The target is an ester cyclase from Dyadobacter, or possibly one domain of it. Its site spans helices bearing Y66, E69 and L70 alongside strands and loops, but those positions are best read against the sequence.

The target reads: MNNMAMLKAHHAESQSNPDVDLVVKYLDRVWNQKRFAELSVYLDDDYIDHSMPHVSVRNKDGLLLYLHELTRTVSHTTEIVGLTTLGELVICHIRISVSAVCMTDEVSGRAEVFYGYRTFRMCNGKIAEHWEII

The binder is a 120-residue nanobody (VHH), numbered sequentially rather than by an antibody scheme.

It starts as: QVKLQQSGGGLVQPGGSLRLSCAASESLPDFKTGGWYRQAPGNQRELVATIEYMGFPYYADSVKGRFTISRDNAKNTVYLQMNNLEPGDTAVYYCNLRRNRLIGPAEDYWGQGTQVTVSS

Co-folded model of the target and the binder:
């Protein structure tokens, strides 16, 4: 399934919930397309990221550092393979493809695939909290 | 109950090397991160290094370039290779495994601790 087919499937769901629309755009534009300057378009000022490894980086600044370092060390793509909502939560079933990046920014080695979930709590049209299970 | 068994450590001279191991009783891919912390007498426990399920490592500034964290999923083991050791690296080293949940607080599991002593 290509990115356009995935977007069309999630667009049908998102027409009834603008929070879904925002989460889908966030994963695509920030995580997949590396548009880190757009982070504050999607994330609340008091954003809490429970998926970060220690308390000092469970905020927007910590996520930004993480994304820069992740992109420097691996090539990664997130696909939404399922999505549901529960109250103010958007729960994404995801497929992550990961390959190591060498010093020349070329992908080295075989891609490794992970399946898991990202849970987003929405507040006032922005993402306020995030959890990840892999 | 997740159990972590540490091994390695000991006494070494400055500039020496040690490799710490942490074997888990459960499968490593079930954990978001594996990591190493250290605590010197009179100090708080501090982060040394972590490695997440995608293989992305994080290092404290004080050990960057000298320490390497890795994992072997077939052996359910997390490793810390420590090179160019300095007296300031003297501490008890604790391994940690962290399991995230769909919603709510993560679960942390700790090893028993391994003494590393660097003396001239």
């Amino acid at each position: 399934m290509n990115n356009m087919a995935m977007l069309k499937a999630h667009h049908a769901e998102s027409q009834s919930n603008p929070d879904v629309d925002l989460v889908v755009k966030y994963l695509d534009r920030v995580w997949n397309q590396k548009r880190f300057a757009e982070l504050s378009v999607y994330l609340d000022d008091d954003y809490i990221d429970h998926s970060m490894p220690h308390v000092s980086v469970r905020n927007k600044d910590g996520l930004l550092l993480y994304l820069h370092e992740l992109t420097r060390t691996v090539s990664h793509t997130t696909e939404i393979v399922g999505l549901t909502t529960l109250g103010e939560l958007v729960i994404c079933h995801i497929r992550i493809s990961v390959s190591a990046v060498c010093m020349t920014d070329e992908v080295s080695g075989r891609a490794e695939v992970f399946y898991g979930y990202r849970t987003f709590r929405m507040c006032n049209g922005k993402i306020a909290e995030h959890w990840e299970i892999i | 109950q997740v159990k972590l068994q540490q091994s390695g450590g000991g006494l070494v001279q400055p500039g020496g090397s040690l490799r710490l191991s942490c074997a888990a009783s459960e499968s490593l891919p079930d954990f978001k991160t594996g990591g190493w912390y250290r605590q010197a007498p009179g100090n708080q426990r501090e982060l040394v290094a972590t490695i997440e399920y995608m293989g992305f490592p994080y290092y404290a500034d004080s050990v960057k370039g000298r320490f390497t964290i890795s994992r072997d999923n077939a052996k359910n083991t997390v490793y810390l290779q420590m090179n160019n050791l300095e007296p300031g690296d003297t501490a008890v080293y604790y391994c940690n495994l962290r399991r995230n949940r769909l919603i709510g607080p993560a679960e942390d599991y700790w090893g028993q601790g391994t003494q590393v002593t660097v003396s001239s």

Every structure and outcome here is a computer prediction, and no binding has been measured. The starting sequence, which cannot be placed on the target with confidence, is the first working design. Mutations always refer to the binder, and a variant becomes the working design only if it is predicted to do better.

Do L102S and G104A, both in CDR3, make the binder less effective in the prediction? No, it is about equally effective, and neither is kept. The small serine rests against target I133, while the alanine finds no lasting partner.

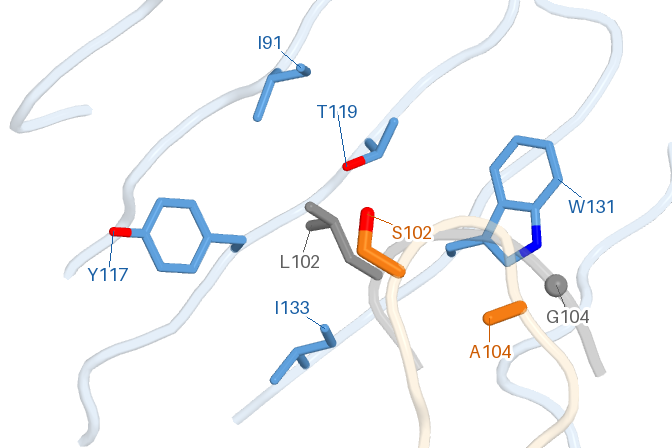
L102S and G104A near target W131 and I133, with old side chains gray, new ones orange and target residues blue. Throughout, dashed lines are the polar contacts of just the one model drawn; the text goes by what most predictions agree on, which may be fewer bonds.

Do N100K and G104Y in CDR3 make the modelled association less stable? Yes, it becomes less stable. Both enlarge the loop's side chains, and one adds a positive charge. Neither this variant nor the start has a reliable placement, so contacts cannot explain the drop.

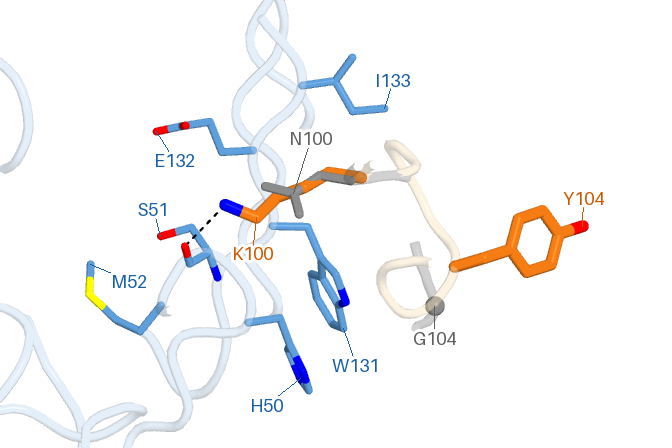
N100K and G104Y beside target S51, M52, W131 and E132.

Is predicted binding preserved, improved or reduced after P57T in CDR2 and L102G in CDR3? It is improved, and both mutations enter the working design. The binder now has a defined placement, with T57 grazing target E69 and the G102 backbone hydrogen-bonding to the backbone of target E132. Losing the leucine may let CDR3 approach that strand, and losing the proline may relax CDR2, but the credit cannot be divided.

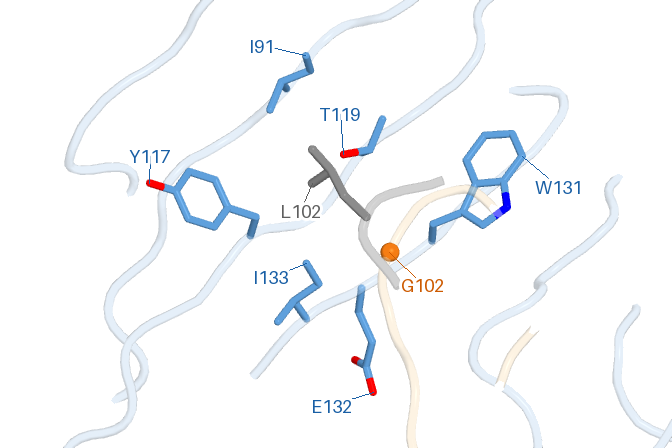
L102G alongside target W131, E132 and I133.

Suppose Y53G in CDR2 and R101G in CDR3 come next: what happens to predicted binding? It decreases, and the placement becomes uncertain. In the working design Y53 lies against target F114 and I134, whereas R101 only brushes target E132 and I133. The lost ring is the likelier cause, though the new glycines could also loosen the loops.

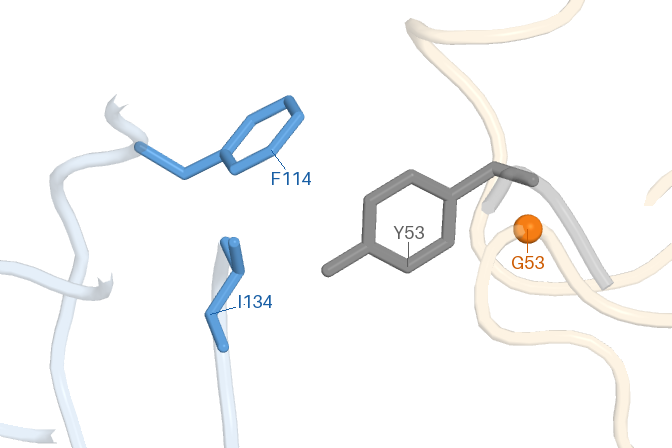
Y53G with target F114 and I134.

Are T50P and Y53E in CDR2, together with G102S in CDR3, bad news for predicted binding? Yes, very bad news, and no reliable placement remains. Binder T50 only skims target P53, but proline could distort the backbone there. Glutamate puts a charge where Y53 meets the nonpolar target F114 and I134, and serine replaces the glycine bonded to target E132. Any of these could contribute.

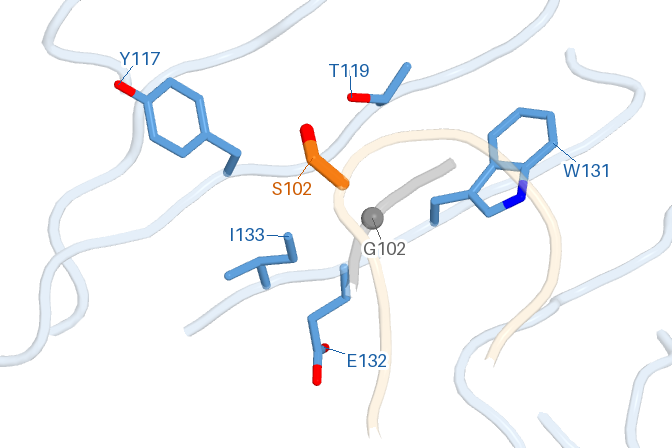
G102S near target W131, E132 and I133.

Is the CDR3 variant G102A predicted to improve on the working design? No, it is roughly equal, so glycine stays. Alanine gives up the backbone bond to target E132 and leans on target I133. Binder N100 takes up a bond to the E132 backbone and Y53 also bonds to E132, while bonds to the backbone of the target's S51–P53 loop disappear. The exchanges seem to balance, so glycine is not essential here.

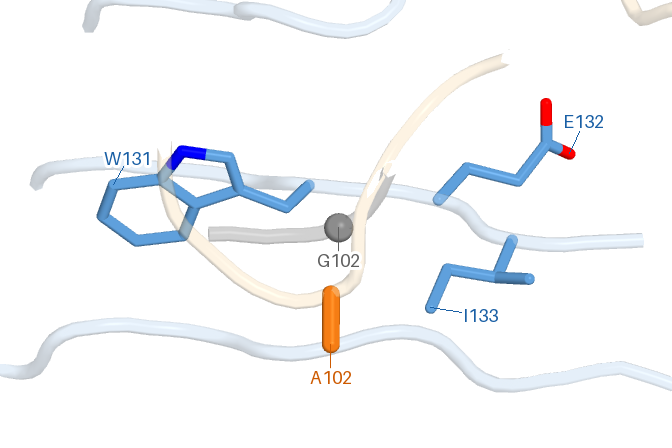
G102A next to target W131, E132 and I133.

Does E52V in CDR2 leave the binder less effective in the prediction? Yes, it is less effective and can no longer be confidently placed. The glutamate both touches target Y66 and hydrogen-bonds to it. Valine cannot make that side-chain bond, and because it is the only change, the result suggests that this position needs a polar partner for the tyrosine.

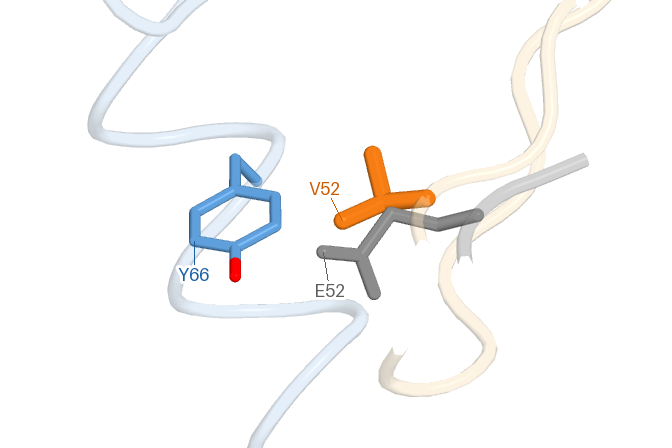
E52V with target Y66.

Do F56K in CDR2 and I103L in CDR3 destabilize the modelled complex? Yes, it becomes less stable, with an uncertain placement. Binder F56 covers target Y66, E69 and L70, and I103 nestles against target L89, T119 and W131. Lysine might seem a match for E69, but it lacks the ring's flat surface. That is the more drastic change, although leucine's different branching may matter too.

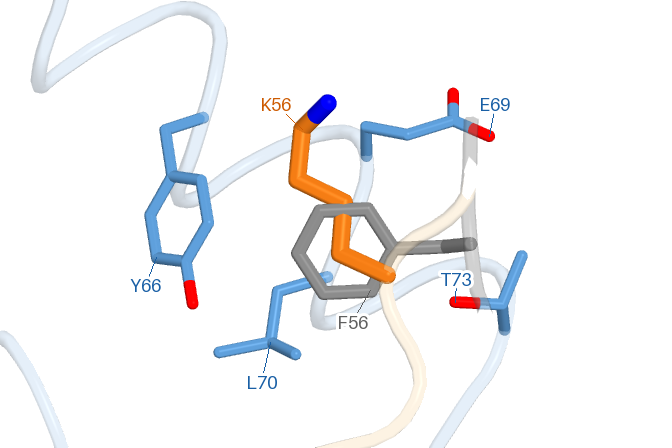
F56K by target Y66, E69, L70 and T73.

Do E52A, F56D and T57D, all in CDR2, preserve, improve or reduce predicted binding? They reduce it greatly, leaving no dependable placement. Alanine removes the side chain that bonds to target Y66. The aspartates replace the ring over the target helix and the threonine at its edge, bringing negative charge near target E69. Lost contact and repulsion are both plausible causes.

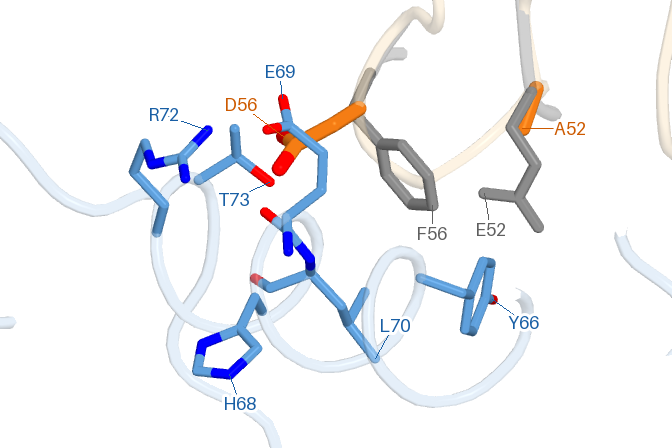
F56D and E52A, laid onto the earlier design's pose, near target Y66, E69 and L70.

What happens to predicted binding with F56D in CDR2 and G104D in CDR3? It falls sharply, and the placement is again unclear. Aspartate is a poor chemical substitute for a ring beside target Y66, E69 and L70, and G104, which just reaches target W131, gains bulk and charge. Every variant that charges position 56 has fared worse, though each carries other mutations.

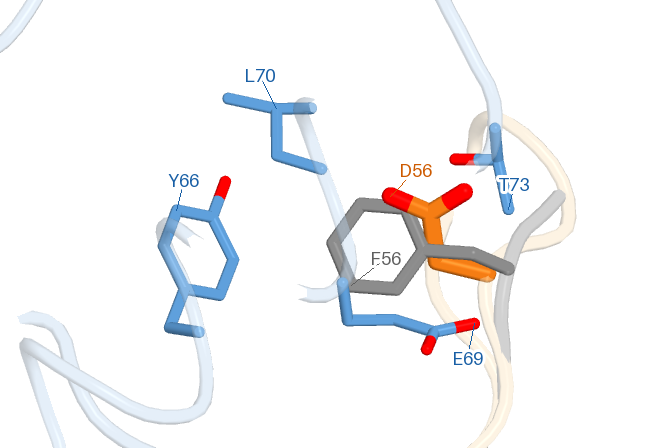
F56D, laid onto the earlier design's pose, with target Y66, E69, L70 and T73.

Do Y53G in CDR2 and N100G in CDR3 spell trouble for predicted binding? Yes, serious trouble, and the binder loses its defined position. Besides the ring against target F114 and I134, this removes an asparagine that hydrogen-bonds to both target E132 and the backbone of target S51. The drop exceeds that for Y53G with R101G, suggesting that N100 matters more than R101.

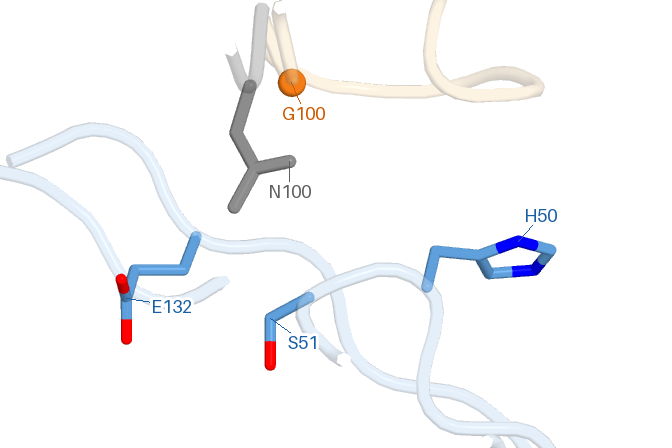
N100G with target H50, S51 and E132.

Is I103M in CDR3 a predicted step up from the working design? No, the two are about level, and isoleucine stays. Methionine keeps the contacts with target L89 and W131 but lets go of T119, and binder R98 and N100 loosen their hold on target M52 and S51. This nonpolar patch apparently accepts a flexible side chain of similar size.

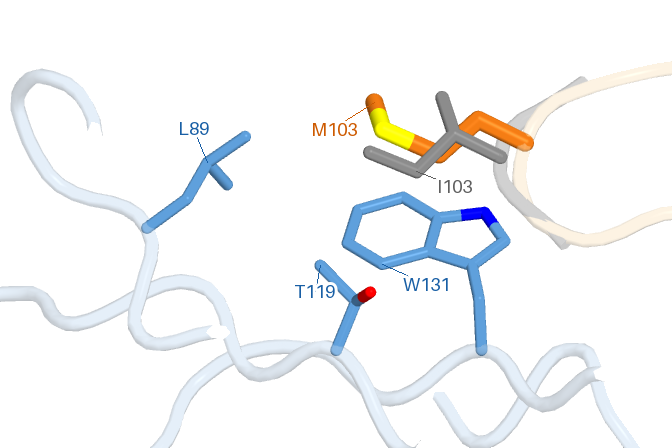
I103M against target L89, T119 and W131.

Is the binder predicted to be less effective with K32H in CDR1? No, it is far more effective, and histidine joins the working design. Lysine forms a salt bridge with target E132 and a hydrogen bond to target Y66. Histidine gives up both, instead hydrogen-bonding to E132 and fitting against it and target S51. Binder Y53 gains contacts with target I96 and E132, including a hydrogen bond to the latter, while Y37 and R98 lose contacts with the target's M52–H54 loop. The compact ring probably lets its neighbours settle better, which can outweigh a salt bridge.

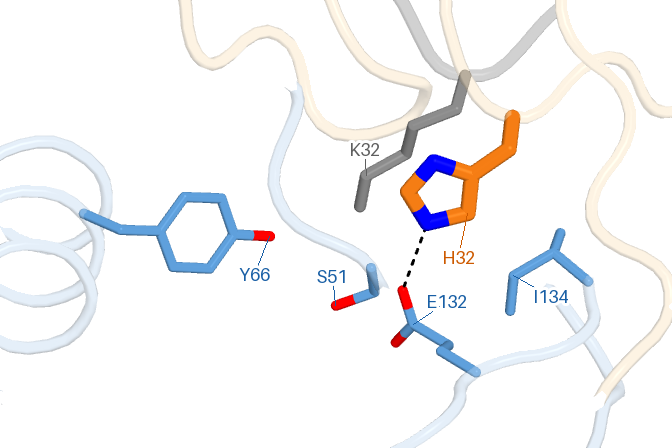
K32H among target S51, Y66, E132 and I134.

With Y58H in CDR2 and I103V in CDR3, is the modelled association less stable? Yes, it is less stable. Tyrosine lies along target P53, H54 and V57 and hydrogen-bonds to target S56, whereas histidine makes no lasting contact. Valine retains target W131 but no longer reaches L89. Both smaller residues seem to cover too little, and new contacts from binder T33 and R98 to target P53 do not compensate.

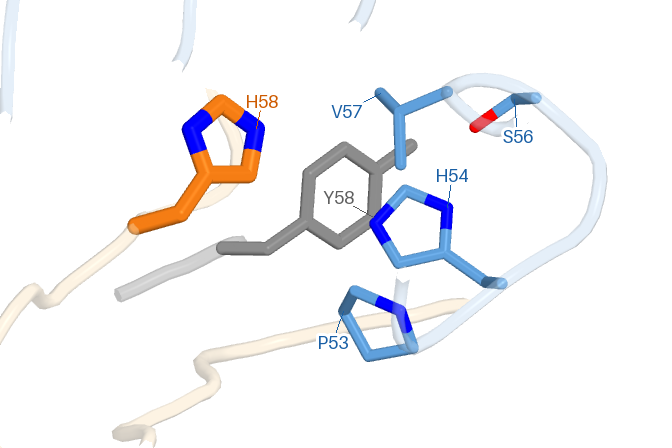
Y58H beside target P53, H54, S56 and V57.

Is predicted binding maintained, raised or lowered by P29L in CDR1 and Y58W in CDR2? It is raised, and both are carried forward. Proline has no regular partner, but leucine reaches target E112 and F114. Tryptophan keeps the contacts with target P53, H54 and V57, here without the bond to S56, and binder M54 now meets target I96. Broader nonpolar coverage is a reasonable explanation, though neither mutation is tested alone.

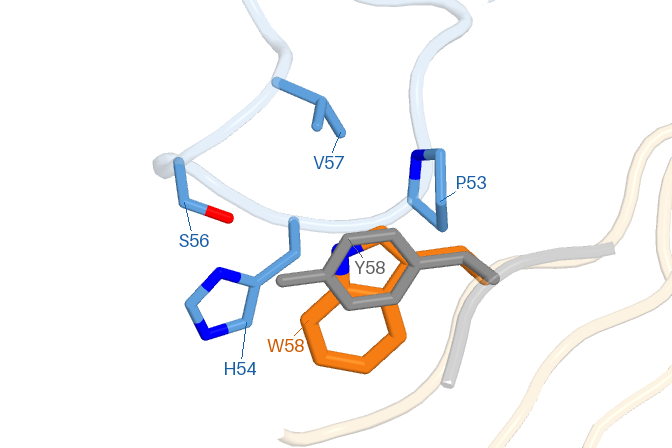
Y58W with target P53, H54, S56 and V57.

Suppose Y53A in CDR2 is combined with I103Y in CDR3: how does predicted binding respond? It drops steeply, and the binder shifts on the target. Y53 by now touches target I96, F114, E132 and I134 and hydrogen-bonds to target R118 and E132; alanine keeps none of this. Binder L29 and H32 lose contacts too. Y103 still meets target L89 and W131, which points toward position 53, although the larger residue at 103 could help drive the shift.

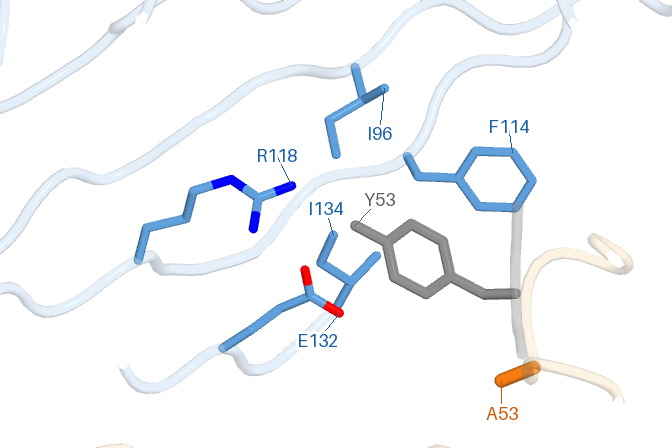
Y53A amid target I96, F114, R118, E132 and I134.

Are W58H in CDR2 and I103V in CDR3 bad news for modelled binding? Yes, it is much weaker. Histidine only grazes target S56 and V57, where tryptophan covers target P53, H54 and V57. Valine touches target T119 and W131 but misses L89, and binder L29 and H32 slip off target F114 and I134. Shrinking these side chains together again seems to leave the interface underfilled.

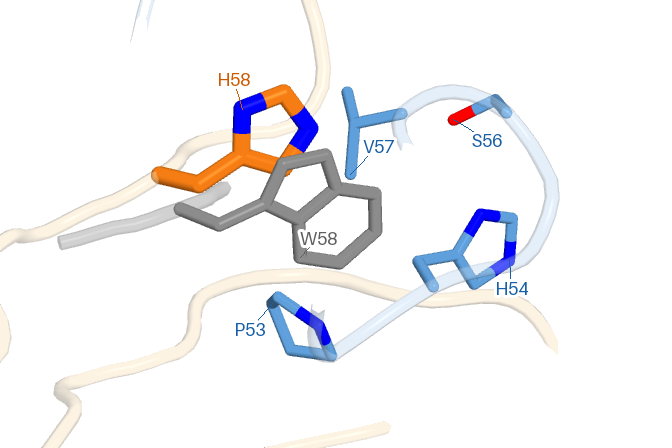
W58H near target P53, H54, S56 and V57.

Is the variant with G34A in CDR1, E52D in CDR2 and E107D in CDR3 predicted to beat the working design? Yes, it is an improvement, and all three are kept. Aspartate preserves the contact and hydrogen bond with target Y66, and its charge no longer crowds target E132 as the glutamate's does. Binder M54 gains contact with Y66, while H32 leaves target S51. Less repulsion may explain the gain, but positions 34 and 107, with no lasting target contact before or after, could help indirectly.

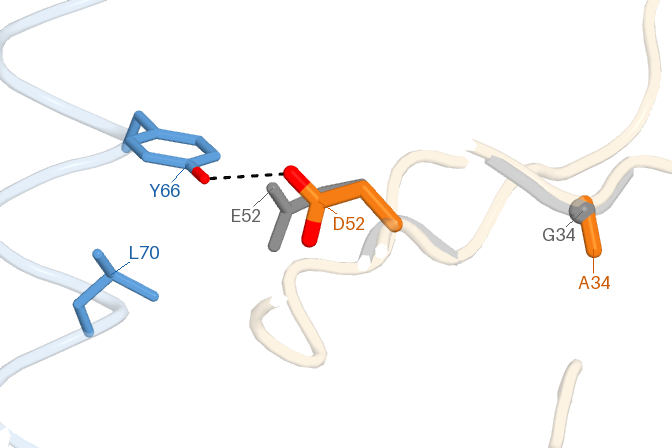
E52D and G34A, with target Y66 and L70.

This last variant is the best overall, with a confidently modelled interface and far better predicted binding than the start. It carries P29L, K32H, G34A, E52D, P57T, Y58W, L102G and E107D.

Its sequence is: QVKLQQSGGGLVQPGGSLRLSCAASESLLDFHTAGWYRQAPGNQRELVATIDYMGFTWYADSVKGRFTISRDNAKNTVYLQMNNLEPGDTAVYYCNLRRNRGIGPADDYWGQGTQVTVSS

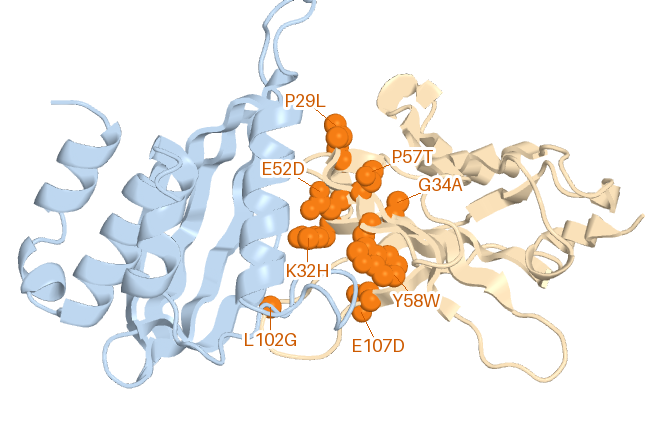
The final complex, with the target pale blue, the binder pale orange and side chains that differ from the start as orange spheres.

Against this target, the predictions favor an interface centred on CDR2. Tyrosine at binder position 53 combines nonpolar contact with target I96, F114 and I134 with hydrogen bonds to target R118 and E132. Binder M54, never varied, sits among target Y66, L70, H76, I96 and V98. The favored designs have an aromatic ring at 56 over target Y66 and E69, a large one at 58 along the target's P53–V57 loop, and a short hydrogen-bond acceptor at 52 for target Y66.

Around this core, the predictions favor histidine at binder 32 and asparagine at 100 to engage target E132, leucine at 29 against target F114, glycine or alanine at 102, and isoleucine or methionine at 103 against target L89 and W131. They argue against removing the ring at 53, placing charge at 56, making 52 nonpolar, or shrinking 58 and 103 together. Most of these preferences come from combined mutations; the clearest single lessons are the predicted gain from K32H and the predicted loss from E52V.